The target, a SnoaL-like domain-containing protein from Actinomycetes: MTTTTRTDLEIVSGLYEAFGVRDLDTIRAAIAPDFTMTQTDRLPWGGTHRGPDGFFGFLGTLLSHLEPTLEIEALYDAGDHIVEVGHTTGTVLAHGNTFRLREIHTWTLRDGLVTSYHVYVDTPAMTAALRGETVTAE

The starting binder, a 115-residue nanobody (VHH): QVQLVESGGALVQPGGSLRLSCAASGFTFDGLNIRWYRQAPGKEREWVAGMNTDFGIDSYEDSVKGRFTISRDDARNTVYLQMNSLKPEDTAVYYCNVGKNRNYWGQGTQVTVSS

Here is the predicted structure of the unmutated complex.
Amino acid sequence: MTTTTRTDLEIVSGLYEAFGVRDLDTIRAAIAPDFTMTQTDRLPWGGTHRGPDGFFGFLGTLLSHLEPTLEIEALYDAGDHIVEVGHTTGTVLAHGNTFRLREIHTWTLRDGLVTSYHVYVDTPAMTAALRGETVTAE
Amino acid sequence: QVQLVESGGALVQPGGSLRLSCAASGFTFDGLNIRWYRQAPGKEREWVAGMNTDFGIDSYEDSVKGRFTISRDDARNTVYLQMNSLKPEDTAVYYCNVGKNRNYWGQGTQVTVSS
């Protein structure tokens, strides 16, 4: 049996897989032109980012501050959103300290393309990590 | 011995261009994150640009995007920051930083943008 229809859940799962193998072309192709993403502007990579170029600008800035690994614990189809729950772990590049913090990602899609992406992390703990503290937060 | 040495800082008029160099000895840049920072008098050191060699992504702080370009020359074991359309606000000591598990800093090179 062959299916050509992918659920929003399958599309988002595929994006995490593409990131893991550094297939940035697949990621770019999945992002709608009117895409927006946000994270608090209290973080160096935060603010509002638009379009595929905005996404990769966000990613590049984040990767200039952190060497992170995403530990996905669950991926839910919540109807209006796809929700990822897990931890972000890694090293702060400027200081060499480590972190392991709760994070949540939310995604929206339209016609198989990602239209929004929001990133939530324990911001006080991440700010402490960026100052050089080793942090763990649930 | 592991060293990073920045060079190329100068006095330049607004609108001018400079290319900064960061030469590494004792290691190669492969698999490392390379970053440029700057510190203006009385200000905290701020991130300017980065090159993630593992992902192949370059990144820039908003105020320099479109004007600055990070690049590298593996034959010379050197990373560059090309700075175009320079503004007085770009005046700072520029630092090269390289790290993954260990964190190496150069001593800095002064860039001054003034009439």

The site combined helical target residues (F19, L24 and a stretch from L59 to H65) with the loop residues R22, L93 and A94. The binder's second recognition loop, CDR2, met it through N52, D54, F55, I57 and S59. Binder R35 in CDR1 and W47 in the framework lay against target S64, while binder N33, R35 and N103 reached the target's L93 loop. Numbering is sequential along each chain, not an antibody scheme. All structures and binding outcomes here were computed, and none was measured.

In round 1, the binder mutation D54->E made predicted binding much weaker than in the starting design. D54 had formed a salt bridge with target R22, and the variant could not be placed reliably. Glutamate keeps the charge but adds a methylene, so reach may have mattered as well as charge.

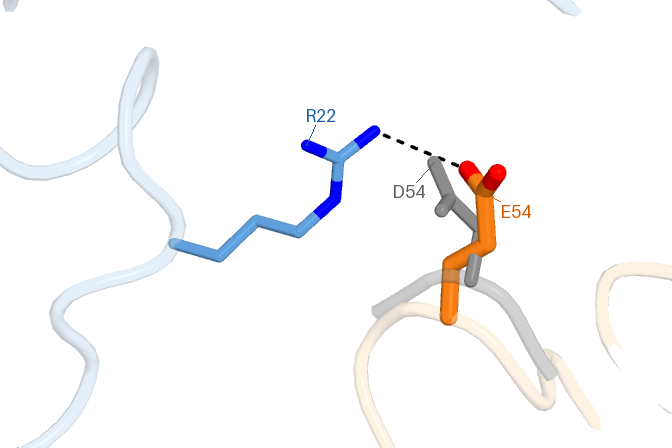
Binder D54->E beside target R22, with the old side chain gray, the new one orange and target residues blue. Dashes in these pictures mark polar contacts in a single prediction; the text follows the consensus of the predictions, so the two can differ.

In round 2, the binder bearing I57->P was predicted to stick far worse than the working design, which was still the starting sequence. I57 had rested on target L24, L59 and G60, and no trustworthy complex emerged with proline. Its ring restricts the backbone and offers less outward reach, either of which could have disturbed that packing.

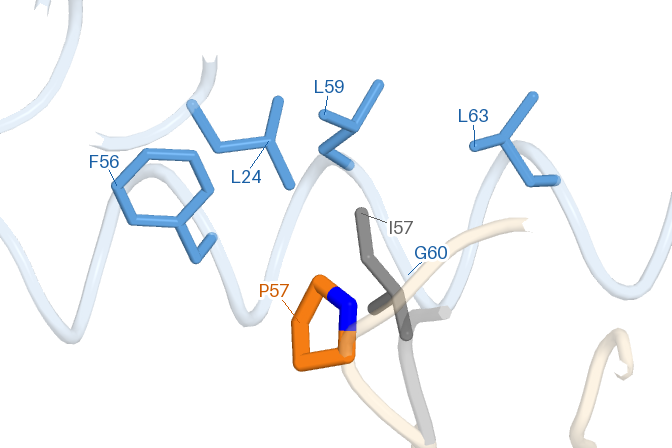
I57->P laid onto the earlier pose, with target L24, F56, L59, G60 and L63.

With F55->L applied in round 3, modelled binding was greatly reduced. F55 had nestled against target F19, R22 and L63, whereas the variant's position was uncertain. Leucine is also hydrophobic, but perhaps could not replace a broad ring, which suits both aromatic neighbours and arginine's flat end.

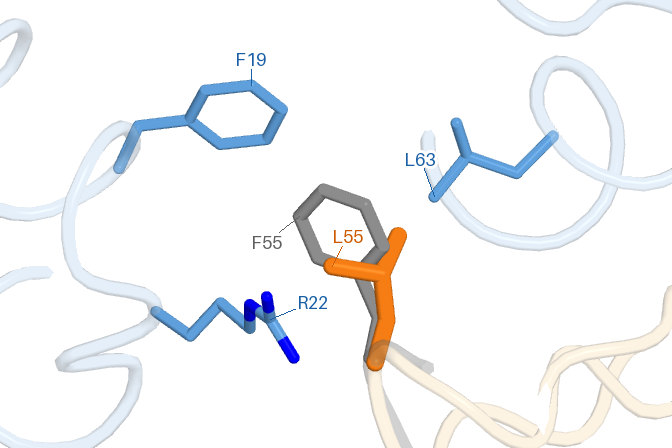
F55->L overlaid on the earlier pose, with target F19, R22 and L63.

Round 4 introduced G50->R in CDR2, which made expected binding far weaker. G50 had only grazed target S64, and the variant had no dependable placement. A long, charged side chain may not have fitted where glycine sat.

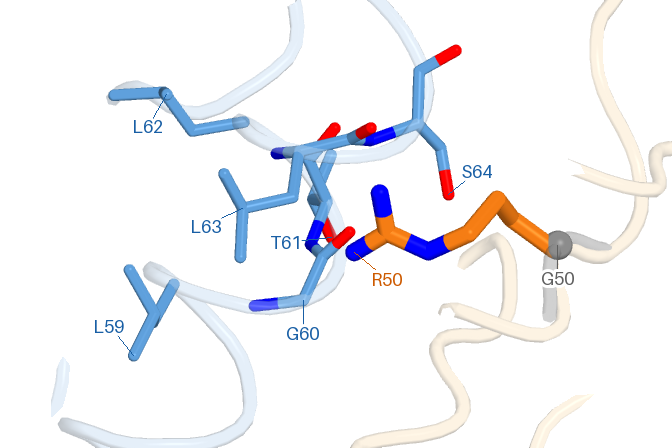
G50->R superimposed on the earlier pose, with target L59 through S64.

The binder carrying K100->N in round 5 was computed to hold the target much less well than the working design. K100, in CDR3, had made only marginal contact with target E67. The variant yielded no reliable complex, a loss that so faint a contact did not explain.

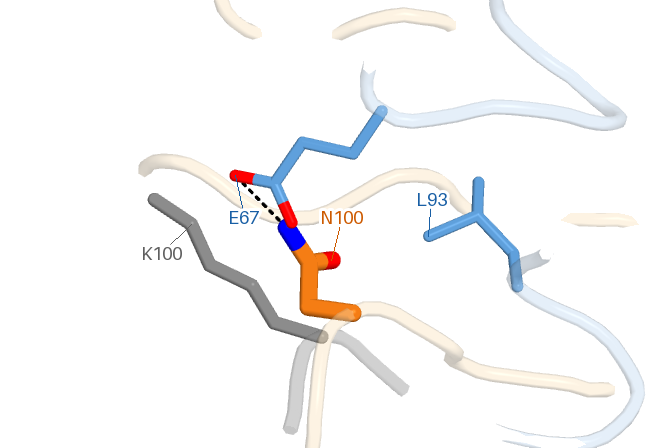
K100->N near target E67 and L93.

With S59->L in round 6, predicted binding fell sharply. Binder S59 had lain against target G60 and hydrogen-bonded to both the G60 backbone and S64. The variant could not be positioned with confidence, plausibly because leucine removed the hydroxyl and added bulk close to the helix.

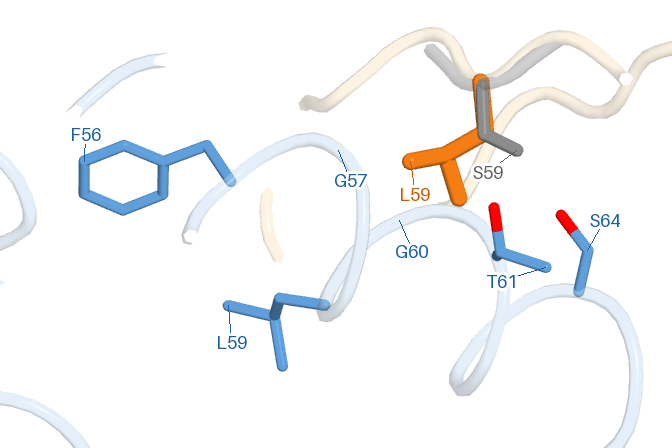
S59->L laid onto the earlier pose, with target residues including G60, T61 and S64.

In round 7, K100->G made modelled binding much weaker, and no clear binding arrangement emerged. Lysine's passing contact with target E67 again offered little explanation. Both replacements removed a long, positive side chain, so a longer-range attraction or a role in shaping CDR3 was possible.

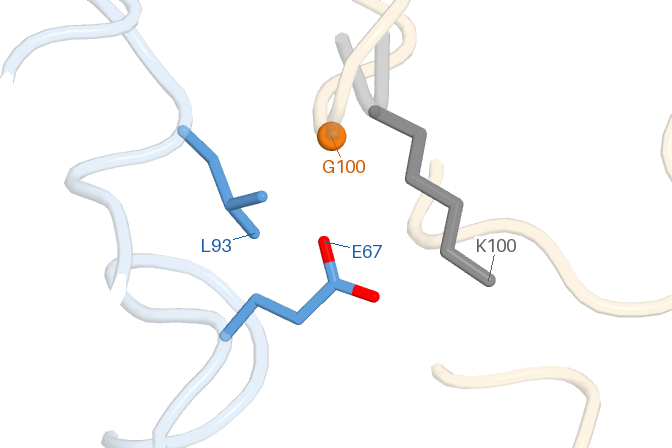
K100->G near target E67 and L93.

In round 8, the binder bearing I57->L was predicted to stick better than the working design. L57 kept the contacts with target L24, L59 and G60 and added F56. Leucine branches one carbon farther from the backbone than isoleucine, which probably fitted the same volume more closely to this hydrophobic patch. The mutation was carried forward.

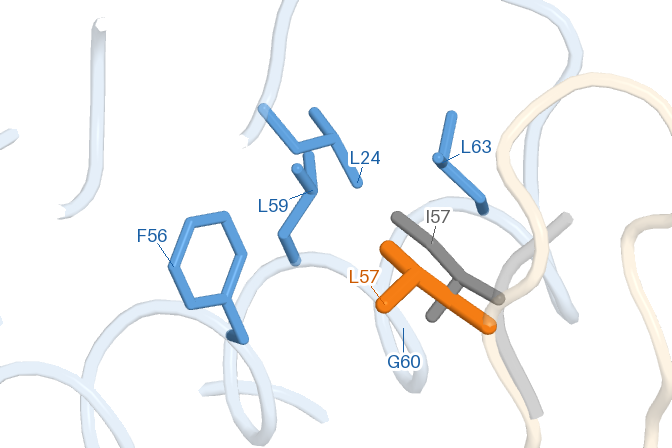
I57->L among target L24, F56, L59, G60 and L63.

With G50->R and F55->W applied together in round 9, computed binding was greatly reduced. The old residues had brushed target S64 and packed against F19, R22 and L63, respectively, but the new contacts could not be trusted. Arginine was the likelier culprit, having already done badly alone, and the pair revealed little about tryptophan.

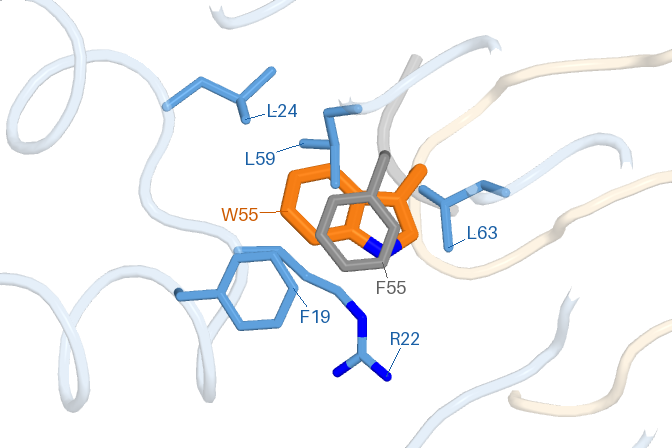
F55->W with target F19, R22, L24, L59 and L63.

Round 10 paired F55->W with G99->A in CDR3, making predicted binding stronger. W55 retained target F19, R22 and L63 and also reached I27 and L59, although binder L57 lost its contact with L24. A99, like the glycine before it, scarcely met target L93. The larger ring's wider coverage was a plausible explanation, but neither mutation was tested alone. Both entered the working design.

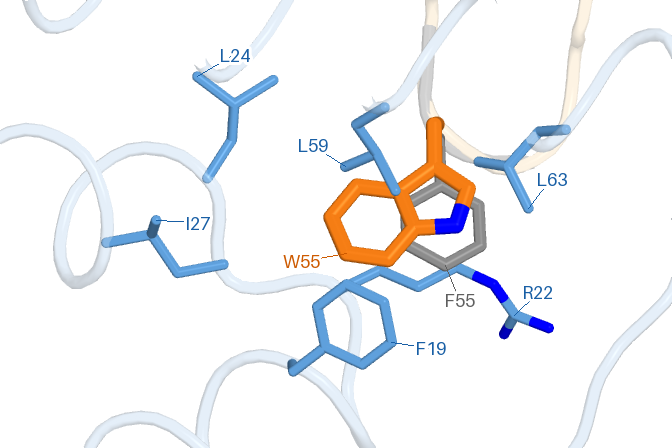
F55->W with target F19, R22, L24, I27, L59 and L63.

The binder with G50->Y in round 11 was expected to stick far worse than this updated working design. Glycine's light touch on target S64 gave way to an uncertain placement. Tyrosine is neutral, so bulk now seemed a better explanation than charge for the trouble at this position.

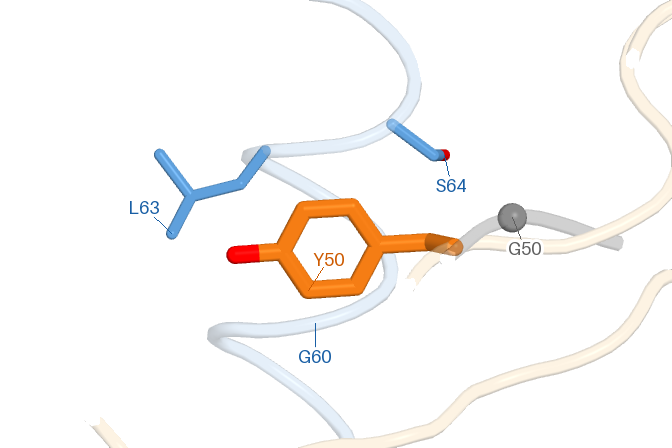
G50->Y beside target G60, L63 and S64.

With D54->Q and W55->I in round 12, modelled binding dropped steeply, leaving no credible complex. By then D54 simply packed against target R22, while W55 covered F19, R22, I27, L59 and L63. Losing the negative charge beside the arginine, the aromatic ring, or both could have been responsible.

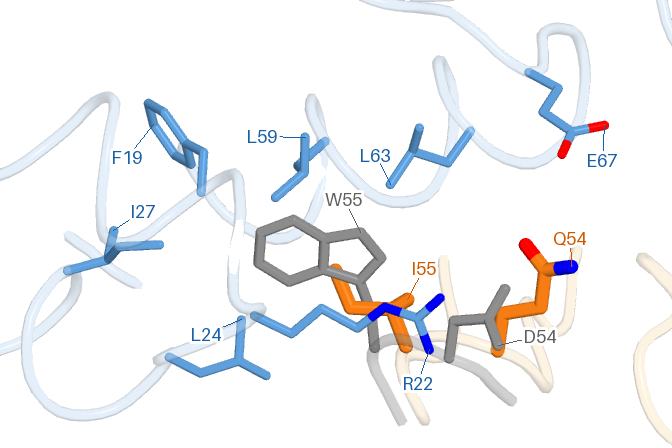
W55->I and D54->Q with target residues including F19, R22, I27, L59 and L63.

In round 13, L57->V made predicted binding much weaker. Valine kept target G60 but lost F56 and L59, and elsewhere binder N103 lost its hydrogen bond to the A94 backbone. The shorter side chain apparently could not span the patch, and the distant loss suggested that the binder had shifted.

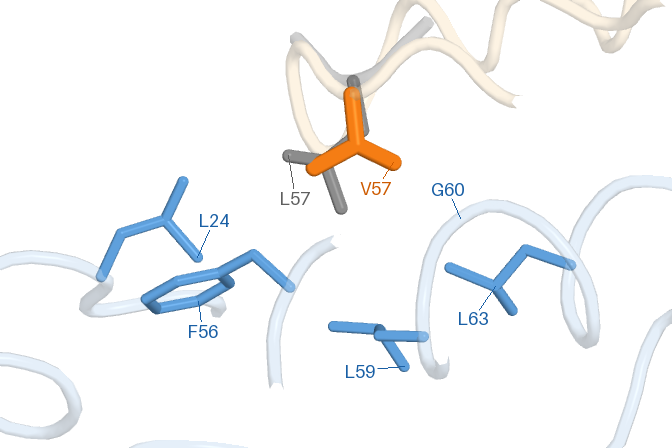
L57->V among target L24, F56, L59, G60 and L63.

In round 14, the binder bearing N52->Y was computed to stick far worse than the working design. N52 had leaned on target L63. Tyrosine kept that contact, packed against G60 and hydrogen-bonded to the G60 and S64 backbones. Binder N33 also gained a hydrogen bond to target E67, as did binder R35 to the L63 and L66 backbones. However, R35 stopped packing against target S64, and binder W47 came away from T61 and H65. The ring may have displaced packing worth more than the new bonds, since polar groups must give up water to pair with each other.

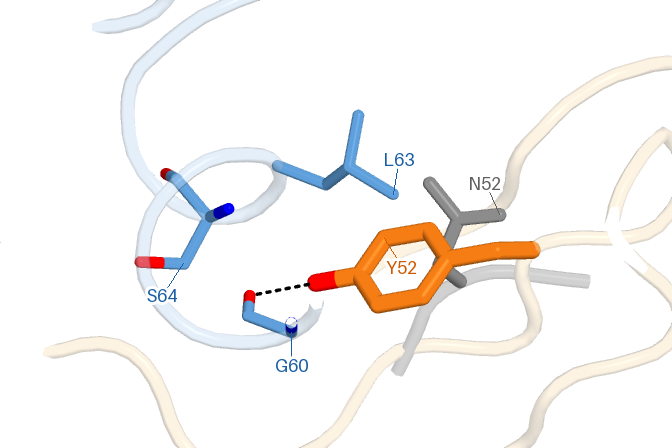
N52->Y beside target G60, L63 and S64.

With G50->R applied alone to the working design in round 15, expected binding was again greatly reduced. Where glycine had skimmed target S64, arginine gave no reliable arrangement. The mutations adopted since round 4 had apparently made no room for it.

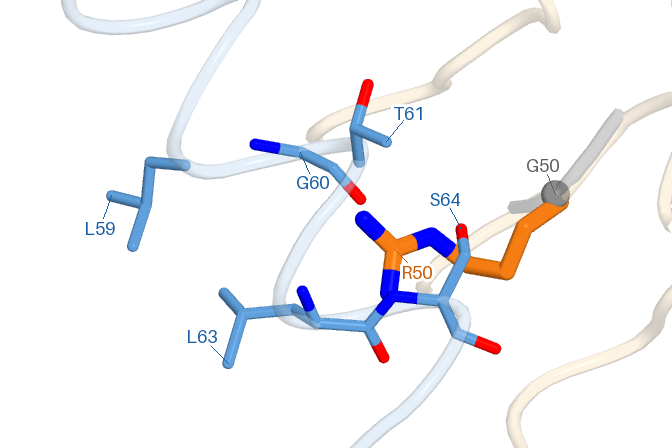
G50->R overlaid on the earlier pose, with target L59, G60, T61, L63 and S64.

In round 16, N103->S in CDR3 made predicted binding stronger. Serine preserved the hydrogen bonds to the backbones of target L93 and A94 and added packing against H95. Binder A99 now settled against L93, and framework W105 gained a hydrogen bond to the A94 backbone. A shorter polar side chain probably let this part of the binder draw closer to the target loop. The mutation was kept.

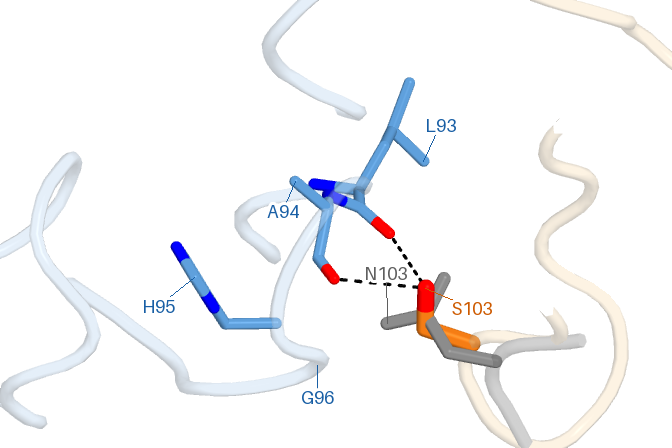
N103->S with target L93, A94, H95 and G96.

The best design overall combined F55->W, I57->L, G99->A and N103->S. It was predicted to bind far better than the start, and its interface was modelled with confidence.

Its sequence: QVQLVESGGALVQPGGSLRLSCAASGFTFDGLNIRWYRQAPGKEREWVAGMNTDWGLDSYEDSVKGRFTISRDDARNTVYLQMNSLKPEDTAVYYCNVAKNRSYWGQGTQVTVSS

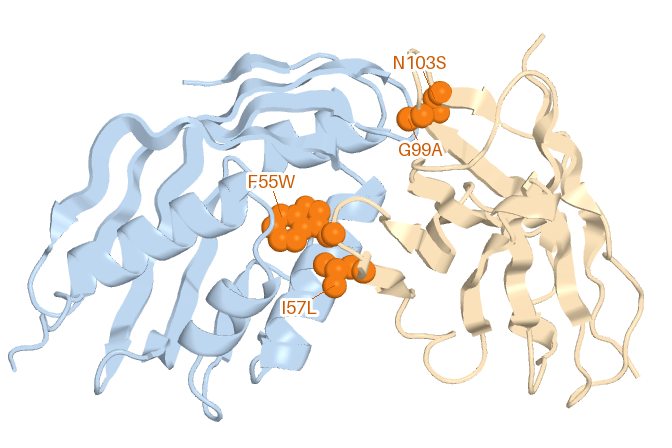
The whole final complex, with the target pale blue, the binder pale orange and side chains that differ from the start as orange spheres.

The predictions favored a binder that covered the target's hydrophobic helical surface with CDR2. That meant a large aromatic at binder position 55, where tryptophan finally contacted target F19, R22, L24, I27, L59 and L63, and leucine at 57 against F56, L59 and G60. Small polar side chains suited the places facing target backbone, with binder S59 bonding to G60 and S103 to L93 and A94. Around these, binder D54 lay against target R22, while R35, W47 and N52 held the helix around S64, and A99 and W105 met the L93 loop. R35, W47 and W105 were never varied, so their preferences remained unknown.

The predictions also favored keeping binder G50 and K100, despite their minimal contact. They argued against bulk at 50, 52 or 59, a longer acid at 54, an aliphatic residue at 55, and proline or valine at 57.